Minibinder substitutions against an Aeromicrobium GAF domain-containing protein

The site on this Aeromicrobium GAF domain-containing protein is a largely helical surface where greasy side chains lie among charged and polar groups. A binder has to cover the former without stranding the latter away from water. Nothing here has been made or assayed, and all structures and binding effects are computed predictions.

Target sequence: MRGDEGLSRSVSAVRQLFDAAACSCALANPDGSSLSFAAAEGIGAGAIIGVEVPVDRGLVGWAAMSGQPVGVSDVRADPRFARDIAERTGYVPTTILAAPFFDSAWDVLGVIEVLDPGVTAPGNWALDVLGTLAAMFPPLLATNVVTPADLRLAQLGRRVSELVQAHHE

Starting binder, 75 residues: MRFFSRLRRRANSSNSRRDRRFLRIIIRRLARLVGSDDEARRQVERRADRAETPEGLVELMIILFEELNFQFLFA

Predicted starting complex, target first:
Amino acid sequence: MRGDEGLSRSVSAVRQLFDAAACSCALANPDGSSLSFAAAEGIGAGAIIGVEVPVDRGLVGWAAMSGQPVGVSDVRADPRFARDIAERTGYVPTTILAAPFFDSAWDVLGVIEVLDPGVTAPGNWALDVLGTLAAMFPPLLATNVVTPADLRLAQLGRRVSELVQAHHE
Amino acid sequence: MRFFSRLRRRANSSNSRRDRRFLRIIIRRLARLVGSDDEARRQVERRADRAETPEGLVELMIILFEELNFQFLFA
């Protein structure tokens, strides 16, 4: 499986799903002290690839360290926001959603970040959707290998085809 | 842990018209991303419009997530 193609497709799908100004994916570096942006689409995307963020900086760092999704509706009022990193891309968002994803050992593998989503969500629905997407894409986001769990997911995809067929019942 | 437990838990505690509207938006966008033919996509959208509960919408959304993931693994 082609990991960098999977990351780019996943980032693009998430951006489209949320109608977002931008979406990016940062991968944890081996020393565990920082993440590096590996895929991005939207405003500022060309400038953020390769940027390194310490795990104690930004909402990306917070999501990685806490292991939990996080959403902020006005990042200028949030002390976790890494304004200097946003300014380097030429785009300072208002809203950020971020969600971590994990390897099979439950260590943080990376974080998906969404800037200025275009959908309004009551409560934490948007964050739960993003967290679910992050959790279900690890084989596409960071690995080059299809696992037995991934094959089970592929078999469950047949149920979508059956759903479409069942509409003709 | 299953990918979808967070969504199911939220569906159990949430039943507003605004919640259902958001879920329908996500389902329509997922249907476009999955790339089903136009008739299949319209049938998914009709099922989303007829669903009366967040639980029903979440189950439809989960099926679409599974198909999208399958396409990324095997496309």
């Amino acid at each position: 499986m082609r990991g960098d193609e999977g990351l780019s497709r996943s980032v693009s799908a998430v951006r489209q799903l949320f109608d977002a100004a931008a979406c990016s994916c940062a991968l944890a570096n081996p020393d565990g002290s920082s993440l590096s942006f590996a895929a991005a689409e939207g405003i500022g995307a060309g400038a953020i690839i390769g940027v390194e963020v310490p795990v104690d900086r930004g909402l990306v760092g917070w999501a990685a360290m806490s292991g939990q999704p996080v959403g902020v509706s006005d990042v200028r009022a949030d002390p976790r926001f890494a304004r200097d990193i946003a300014e380097r891309t030429g785009y300072v968002p208002t809203t950020i959603l971020a969600a971590p994803f994990f390897d099979s050992a439950w260590d943080v593998l990376g974080v998906i970040e969404v800037l200025d989503p275009g959908v309004t969500a009551p409560g934490n629905w948007a964050l739960d959707v993003l967290g679910t997407l992050a959790a279900m894409f690890p084989p596409l986001l960071a690995t080059n290998v299809v696992t037995p769990a991934d094959l089970r997911l592929a078999q469950l995809g047949r149920r979508v085809s059956e759903l479409v067929q069942a509409h003709h019942e | 842990m299953r990918f979808f437990s967070r969504l199911r838990r939220r569906a159990n505690s949430s039943n507003s018209r605004r919640d259902r509207r958001f879920l329908r938006i996500i389902i329509r966008r997922l249907a476009r991303l999955v790339g089903s033919d136009d008739e299949a996509r319209r049938q998914v959208e009709r099922r989303a419009d007829r669903a009366e509960t967040p639980e029903g919408l979440v189950e439809l959304m989960i099926i679409l997530f599974e198909e999208l993931n399958f396409q990324f693994l095997f496309a």

In the starting model, binder helix 1 runs along target residues N124 to M136, helix 2 spans target W125 and L17, and helix 4 covers target V129, L133 and M136. Each mutant is built on and compared with the template, meaning the best design so far. Substitutions always refer to the binder.

In the F3E+R18E+F65W+F70E mutant, predicted recognition of the target improves over the starting design. In helix 4, F65 touches target T132, L133 and M136. W65 gives up T132 but reaches A13, V14, L17 and F137, and hydrogen-bonds to the L133 backbone. An indole suits such a spot, offering a broad nonpolar face and an NH donor. Binder E3 trades contact with target A135 and M136 for G131 and a backbone hydrogen bond to T132, E18 stays against target P122, and E70 lets go of target A154. The pose shifts, and binder R29 loses its salt bridge to target D19. The tryptophan is a plausible contributor, though its effect is not isolated. This mutant becomes the template.

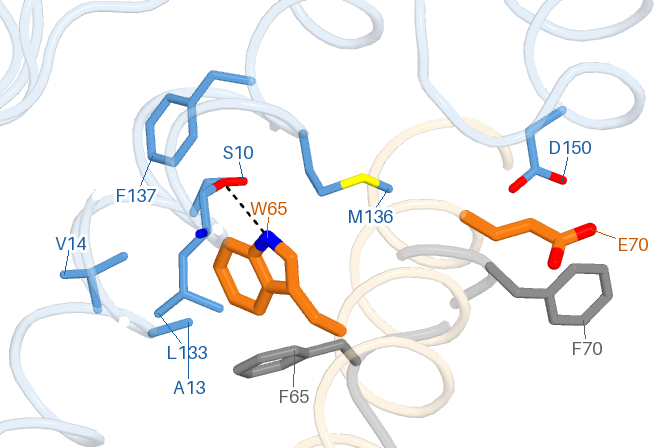
F65W and F70E near target A13, V14, L133, M136 and F137, with old side chains gray, new ones orange and target residues blue. These views use one predicted model apiece and draw its polar contacts as dashes; the discussion ignores those that don't recur across predictions.

With R10F+L73F, predicted binding holds steady. Binder F10, in helix 1, keeps the arginine's contacts with target N124, W125 and D128 but cannot form its salt bridge to D128. Binder F73 stays on target L140 and exchanges P139 for G6 and L141. Either the salt bridge is worth little or the new packing offsets its loss. The template is unchanged.

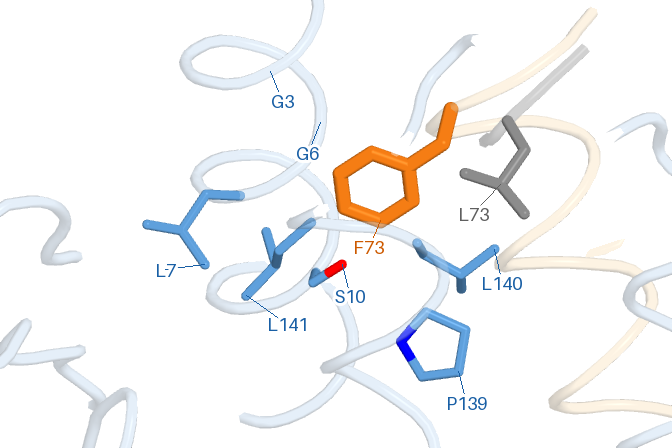
L73F beside target G6, P139, L140 and L141.

The E3N+L30P+N69A+A75L mutant is predicted to bind far less tightly than the template, and it is set aside. No reliable complex emerges, so only the old contacts can be read. Binder L30 rests on target L17 from within helix 2, where proline would be expected to disrupt the backbone, and alanine cannot replace the hydrogen bond from binder N69 to target S10. These losses, or the changes at positions 3 and 75, could be responsible.

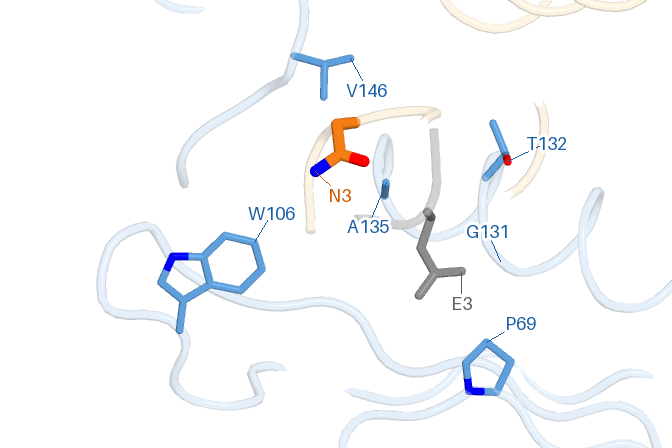
E3N, overlaid on the template's pose, near target G131, T132 and A135.

With D19A+A75N in place, the modelled target is engaged better than by the template. Binder D19, in helix 2, both touches and hydrogen-bonds to target W125, whereas A19 keeps only the packing. Position 75, at the tail, merely grazes the target in either form. Alanine favors helices and spares the cost of desolvating a carboxylate beside an aromatic ring, which may outweigh the lost bond, but neither substitution is tried alone. Both are carried forward.

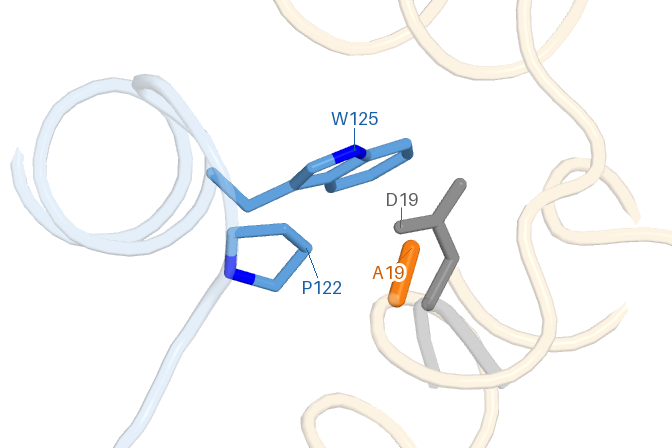
D19A next to target P122 and W125.

In the L30I+N69H mutant, predicted recognition matches that of the template. Binder I30 covers target L17 as leucine does. Binder H69 preserves the hydrogen bond to target S10 and the contact with L140, and adds packing against S10 and M136. Each replacement appears to do its predecessor's job, and neither is kept.

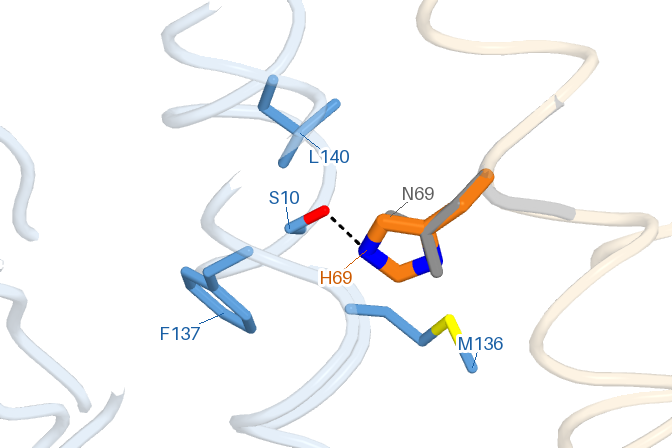
N69H, with the old binder overlaid on the new pose, among target S10, M136 and L140.

With R29F, predicted binding weakens sharply, and the template stands. Binder R29, in helix 2, lies against target L17 and hydrogen-bonds to its backbone. Phenylalanine could supply nonpolar contact but has no side-chain donor, and the mutant finds no dependable docking position. Since this is a lone substitution, the position clearly matters to the prediction, probably through the arginine's hydrogen bond or its charge near target D19.

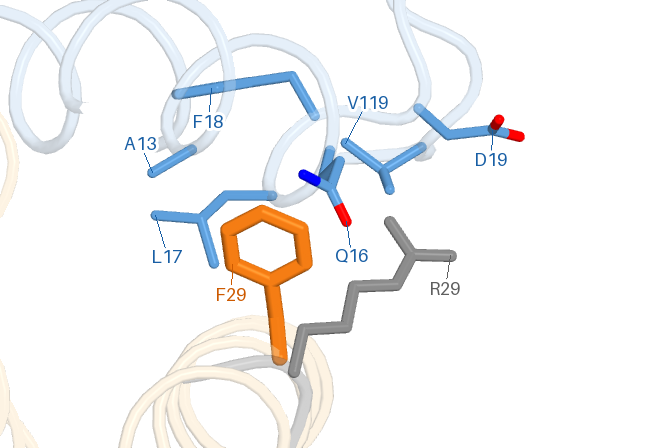
R29F, overlaid on the template's pose, near target Q16, L17 and D19.

The A11L+L23F mutant is predicted to bind less tightly than the template. Binder L11 presses on target W125, which alanine only brushes, and F23 adds target V129 to the leucine's contact with W125. However, the pose moves, separating binder P54 from target W125, binder I62 from target T132 and binder W65 from target A13. Extra bulk around W125 may displace packing that already works. The pair is dropped.

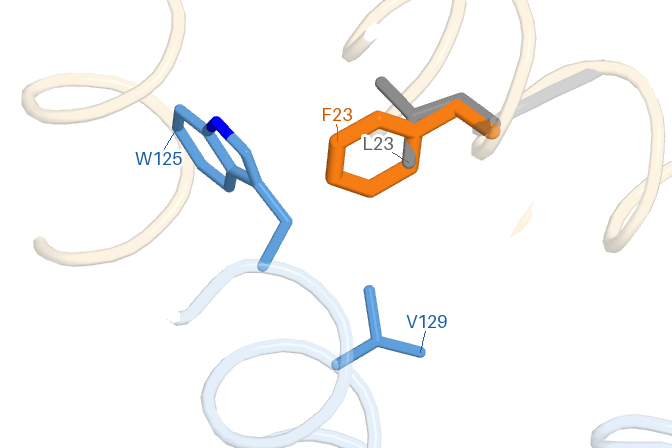
L23F, with the old binder overlaid on the new pose, beside target W125 and V129.

With R10E+R29E+W65M+N69Q in place, the target is engaged far worse in the prediction, and the mutant is discarded. It yields no trustworthy pose. In the template's geometry, binder E10 would face target D128 with like charge, E29 could not donate to the target L17 backbone, and M65 would lack the indole that bonds to target L133. Binder Q69 also lengthens the side chain that meets target S10. The damage cannot be assigned to any one substitution.

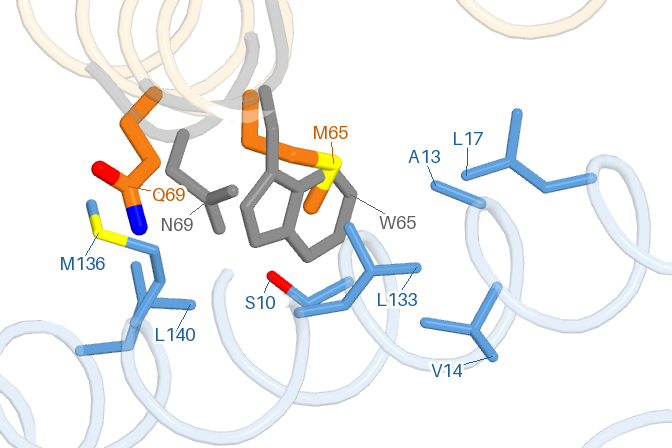
W65M and N69Q, overlaid on the template's pose, near target S10, L17, L133 and M136.

In the P54W mutant, predicted recognition is poorer than in the template. Both the proline and the tryptophan, in helix 4, touch target W125, but with the larger ring the binder repositions. Binder L23 leaves target W125, W65 leaves target L17, and the R29 hydrogen bond moves from the backbone of target L17 to that of Q16. The indole seems too bulky for this spot, so proline stays.

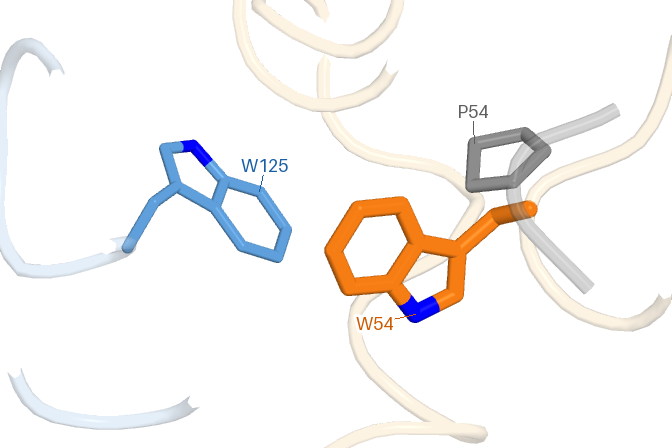
P54W, with the old binder overlaid on the new pose, against target W125.

With E66N+F72L, computed binding is essentially unchanged. In helix 4, N66 only skims target M136, on which the glutamate rests, while L72 keeps target R9 and S10 but falls short of A13. Binder W65 also loses target A13 and V14. These contacts appear to be expendable, and the template remains as it is.

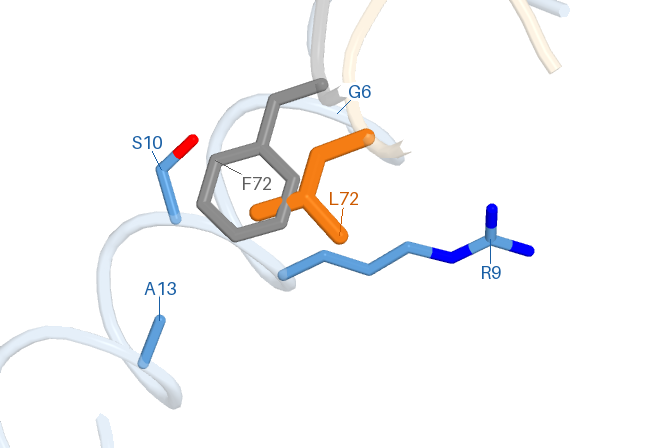
F72L, with the old binder overlaid on the new pose, near target R9, S10 and A13.

The M1I mutant is predicted to bind about as tightly as the template and is not adopted. The binder's terminal methionine makes only glancing contact with target W106, and isoleucine makes no lasting contact, so little is at stake.

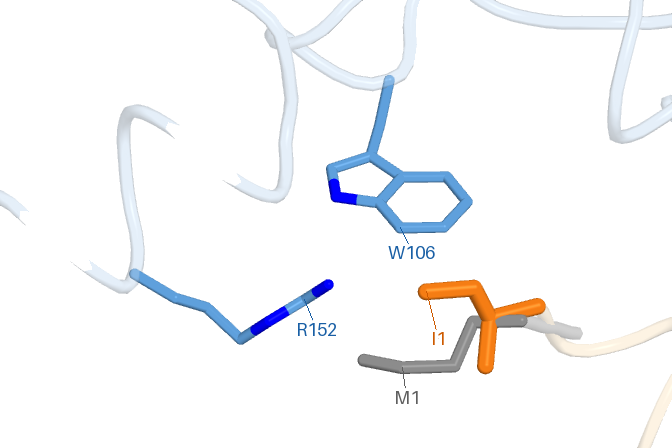
M1I near target W106 and R152.

With R6Y+F22Y in place, the target is engaged about as well in the model. Binder Y6 swaps a hydrogen bond to target Q68 for packing on D128. Binder Y22, in helix 2, retains the phenylalanine's contacts with target V119, A121, W125 and A126, losing V129 and gaining T120 and P122. The aromatic ring presumably does the same work with or without a hydroxyl. Neither substitution is retained.

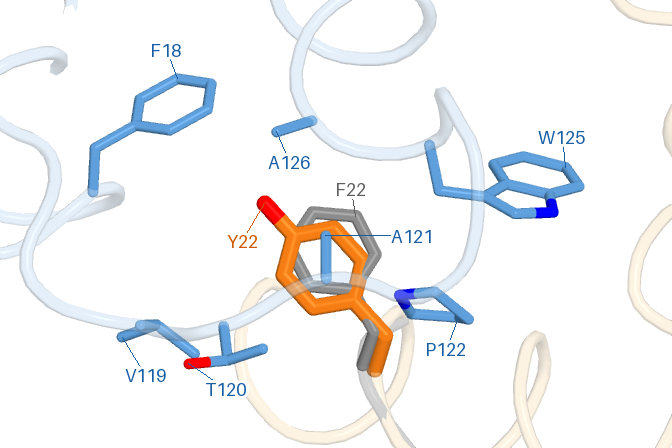
F22Y, with the old binder overlaid on the new pose, among target V119, A121, W125 and A126.

In the E3K+I26V+R29Q+L30Y mutant, predicted recognition is far poorer, and the template is kept. No convincing complex forms. Binder I26, R29 and L30 all cover target L17, and here they become respectively smaller, uncharged and bulkier, while position 3 reverses its charge. The result is consistent with a need for R29, although the other substitutions may contribute.

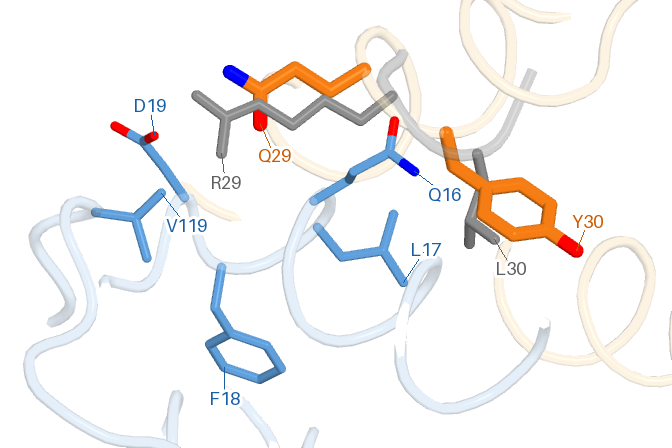
R29Q and L30Y, overlaid on the template's pose, near target Q16, L17 and D19.

With F4L, predicted binding improves. Leucine, in helix 1, sits on target T132 just as phenylalanine does. Binder M1 now settles onto target A135 and M136, although I62 loses target T132 and W65 loses target A13 and V14. The smaller side chain may let the binder's N-terminus lie closer, but the contacts do not fully explain the gain. This mutant becomes the template.

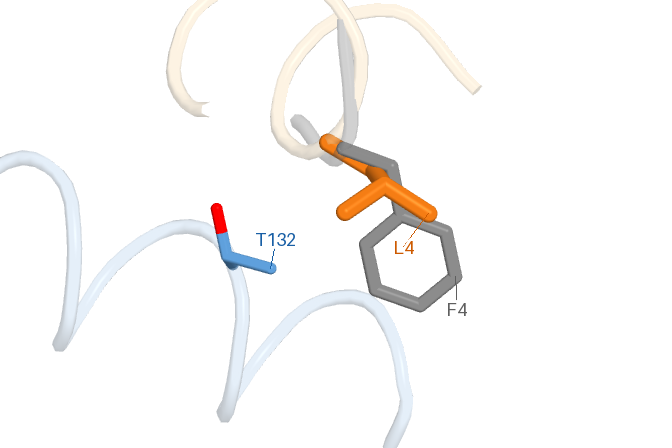
F4L, with the old binder overlaid on the new pose, against target T132.

The P54L+F72L mutant is predicted to bind about as tightly as the template, which stays. Binder L54 keeps the contact with target W125, L72 again gives up target A13, and N69 gains a hydrogen bond to the target M136 backbone. Set beside P54W, this suggests that position 54 needs modest size more than proline itself.

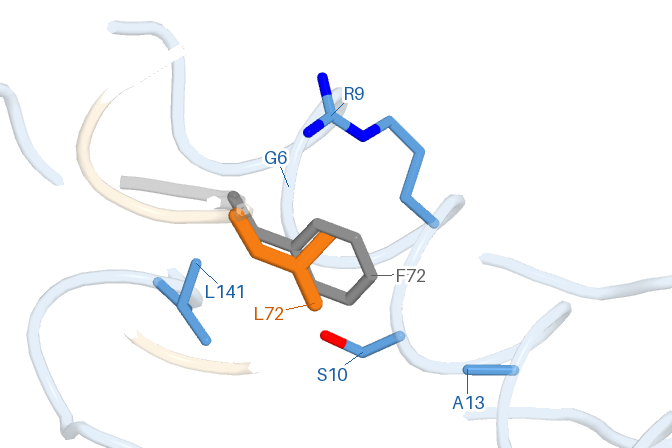
F72L beside target R9, S10 and A13.

With M1Q+F72Y in place, modelled engagement equals the template's. Binder Q1 abandons the methionine's packing on target T132, A135 and M136 and scarcely reaches W106. Binder Y72 keeps target R9 and S10 and trades A13 for L141. Unless the effects cancel, this argues against the methionine's contacts being the main benefit of F4L. The pair is not carried forward.

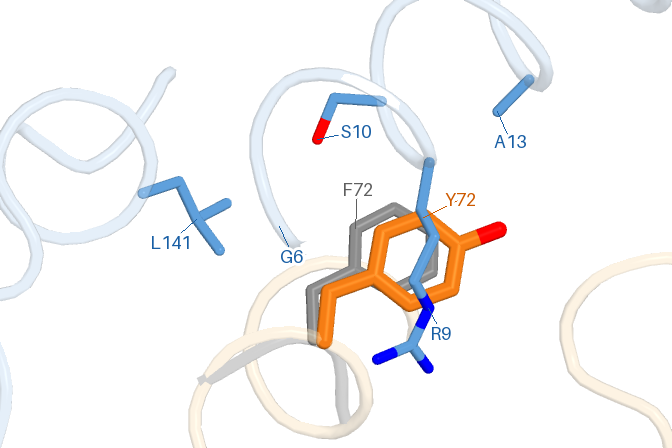
F72Y beside target R9, S10, A13 and L141.

In the R2Q mutant, predicted recognition is level with the template's, so arginine stays. Binder R2 hydrogen-bonds to the backbone of target G67, whereas glutamine only brushes target Q68. This peripheral bond probably adds little because water can satisfy the same groups.

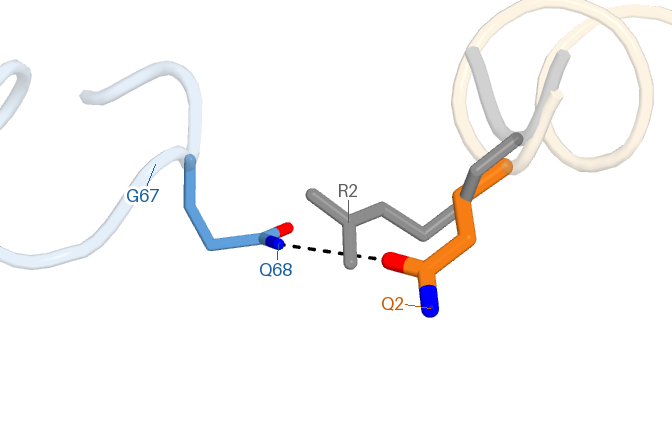
R2Q near target G67 and Q68.

With R10V+F22E+R29Q+E66D, predicted binding weakens greatly, and the mutant is rejected. It has no well-defined pose. Binder E22 would put a carboxylate where phenylalanine covers target V119, W125 and V129, V10 cannot pair with target D128, and D66 shortens the side chain on target M136. Binder R29 is also lost again, so the cost of charge at position 22 remains an inference.

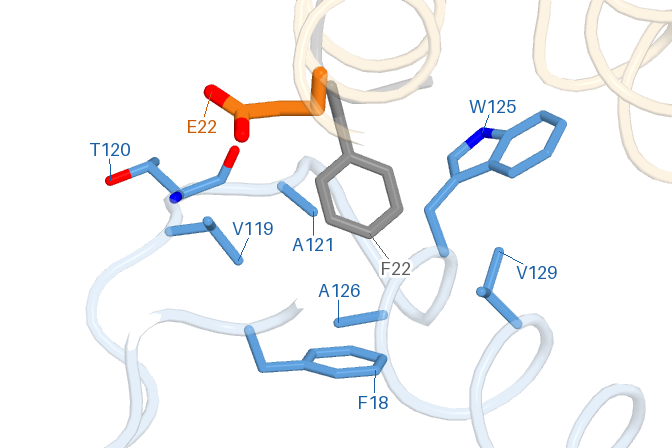
F22E, overlaid on the template's pose, among target V119, A121, W125 and V129.

The best design overall is F3E+F4L+R18E+D19A+F65W+F70E+A75N, which has a confidently modelled interface and is predicted to bind far better than the starting binder.

Final sequence: MRELSRLRRRANSSNSREARRFLRIIIRRLARLVGSDDEARRQVERRADRAETPEGLVELMIILWEELNEQFLFN

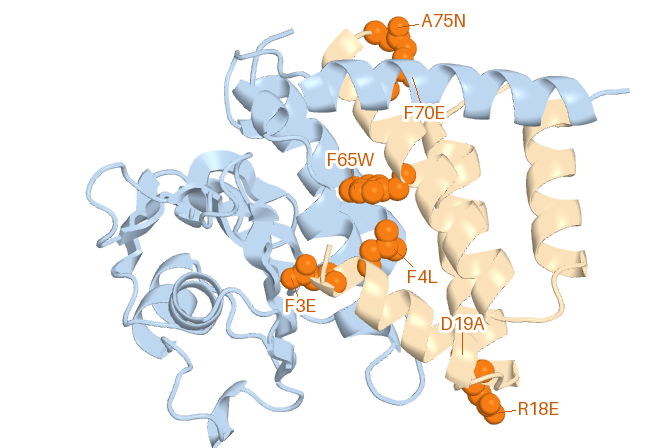
The whole final complex, with the target pale blue, the binder pale orange and side chains that differ from the start as orange spheres.

The predictions favor a binder that covers target L17 and the stretch from W125 to F137 with well-fitted nonpolar side chains. At L17 they favor arginine at binder position 29, bonding to the backbone and supported by aliphatic residues at 26, 30 and 33. Around W125 they favor an aromatic ring at binder position 22 and modest nonpolar residues at 7, 19, 23, 54 and 58. Tryptophan at binder position 65 links target L17 to L133, M136 and F137, and leucine is preferred to phenylalanine at position 4, against target T132. Binder positions 1, 2 and 72 tolerate the alternatives tried.

The predictions disfavor replacing binder R29 and crowding target W125 with larger side chains. Proline within helix 2 and acidic residues at binder positions 10 and 22 also look risky, though they appear only in combination with other substitutions.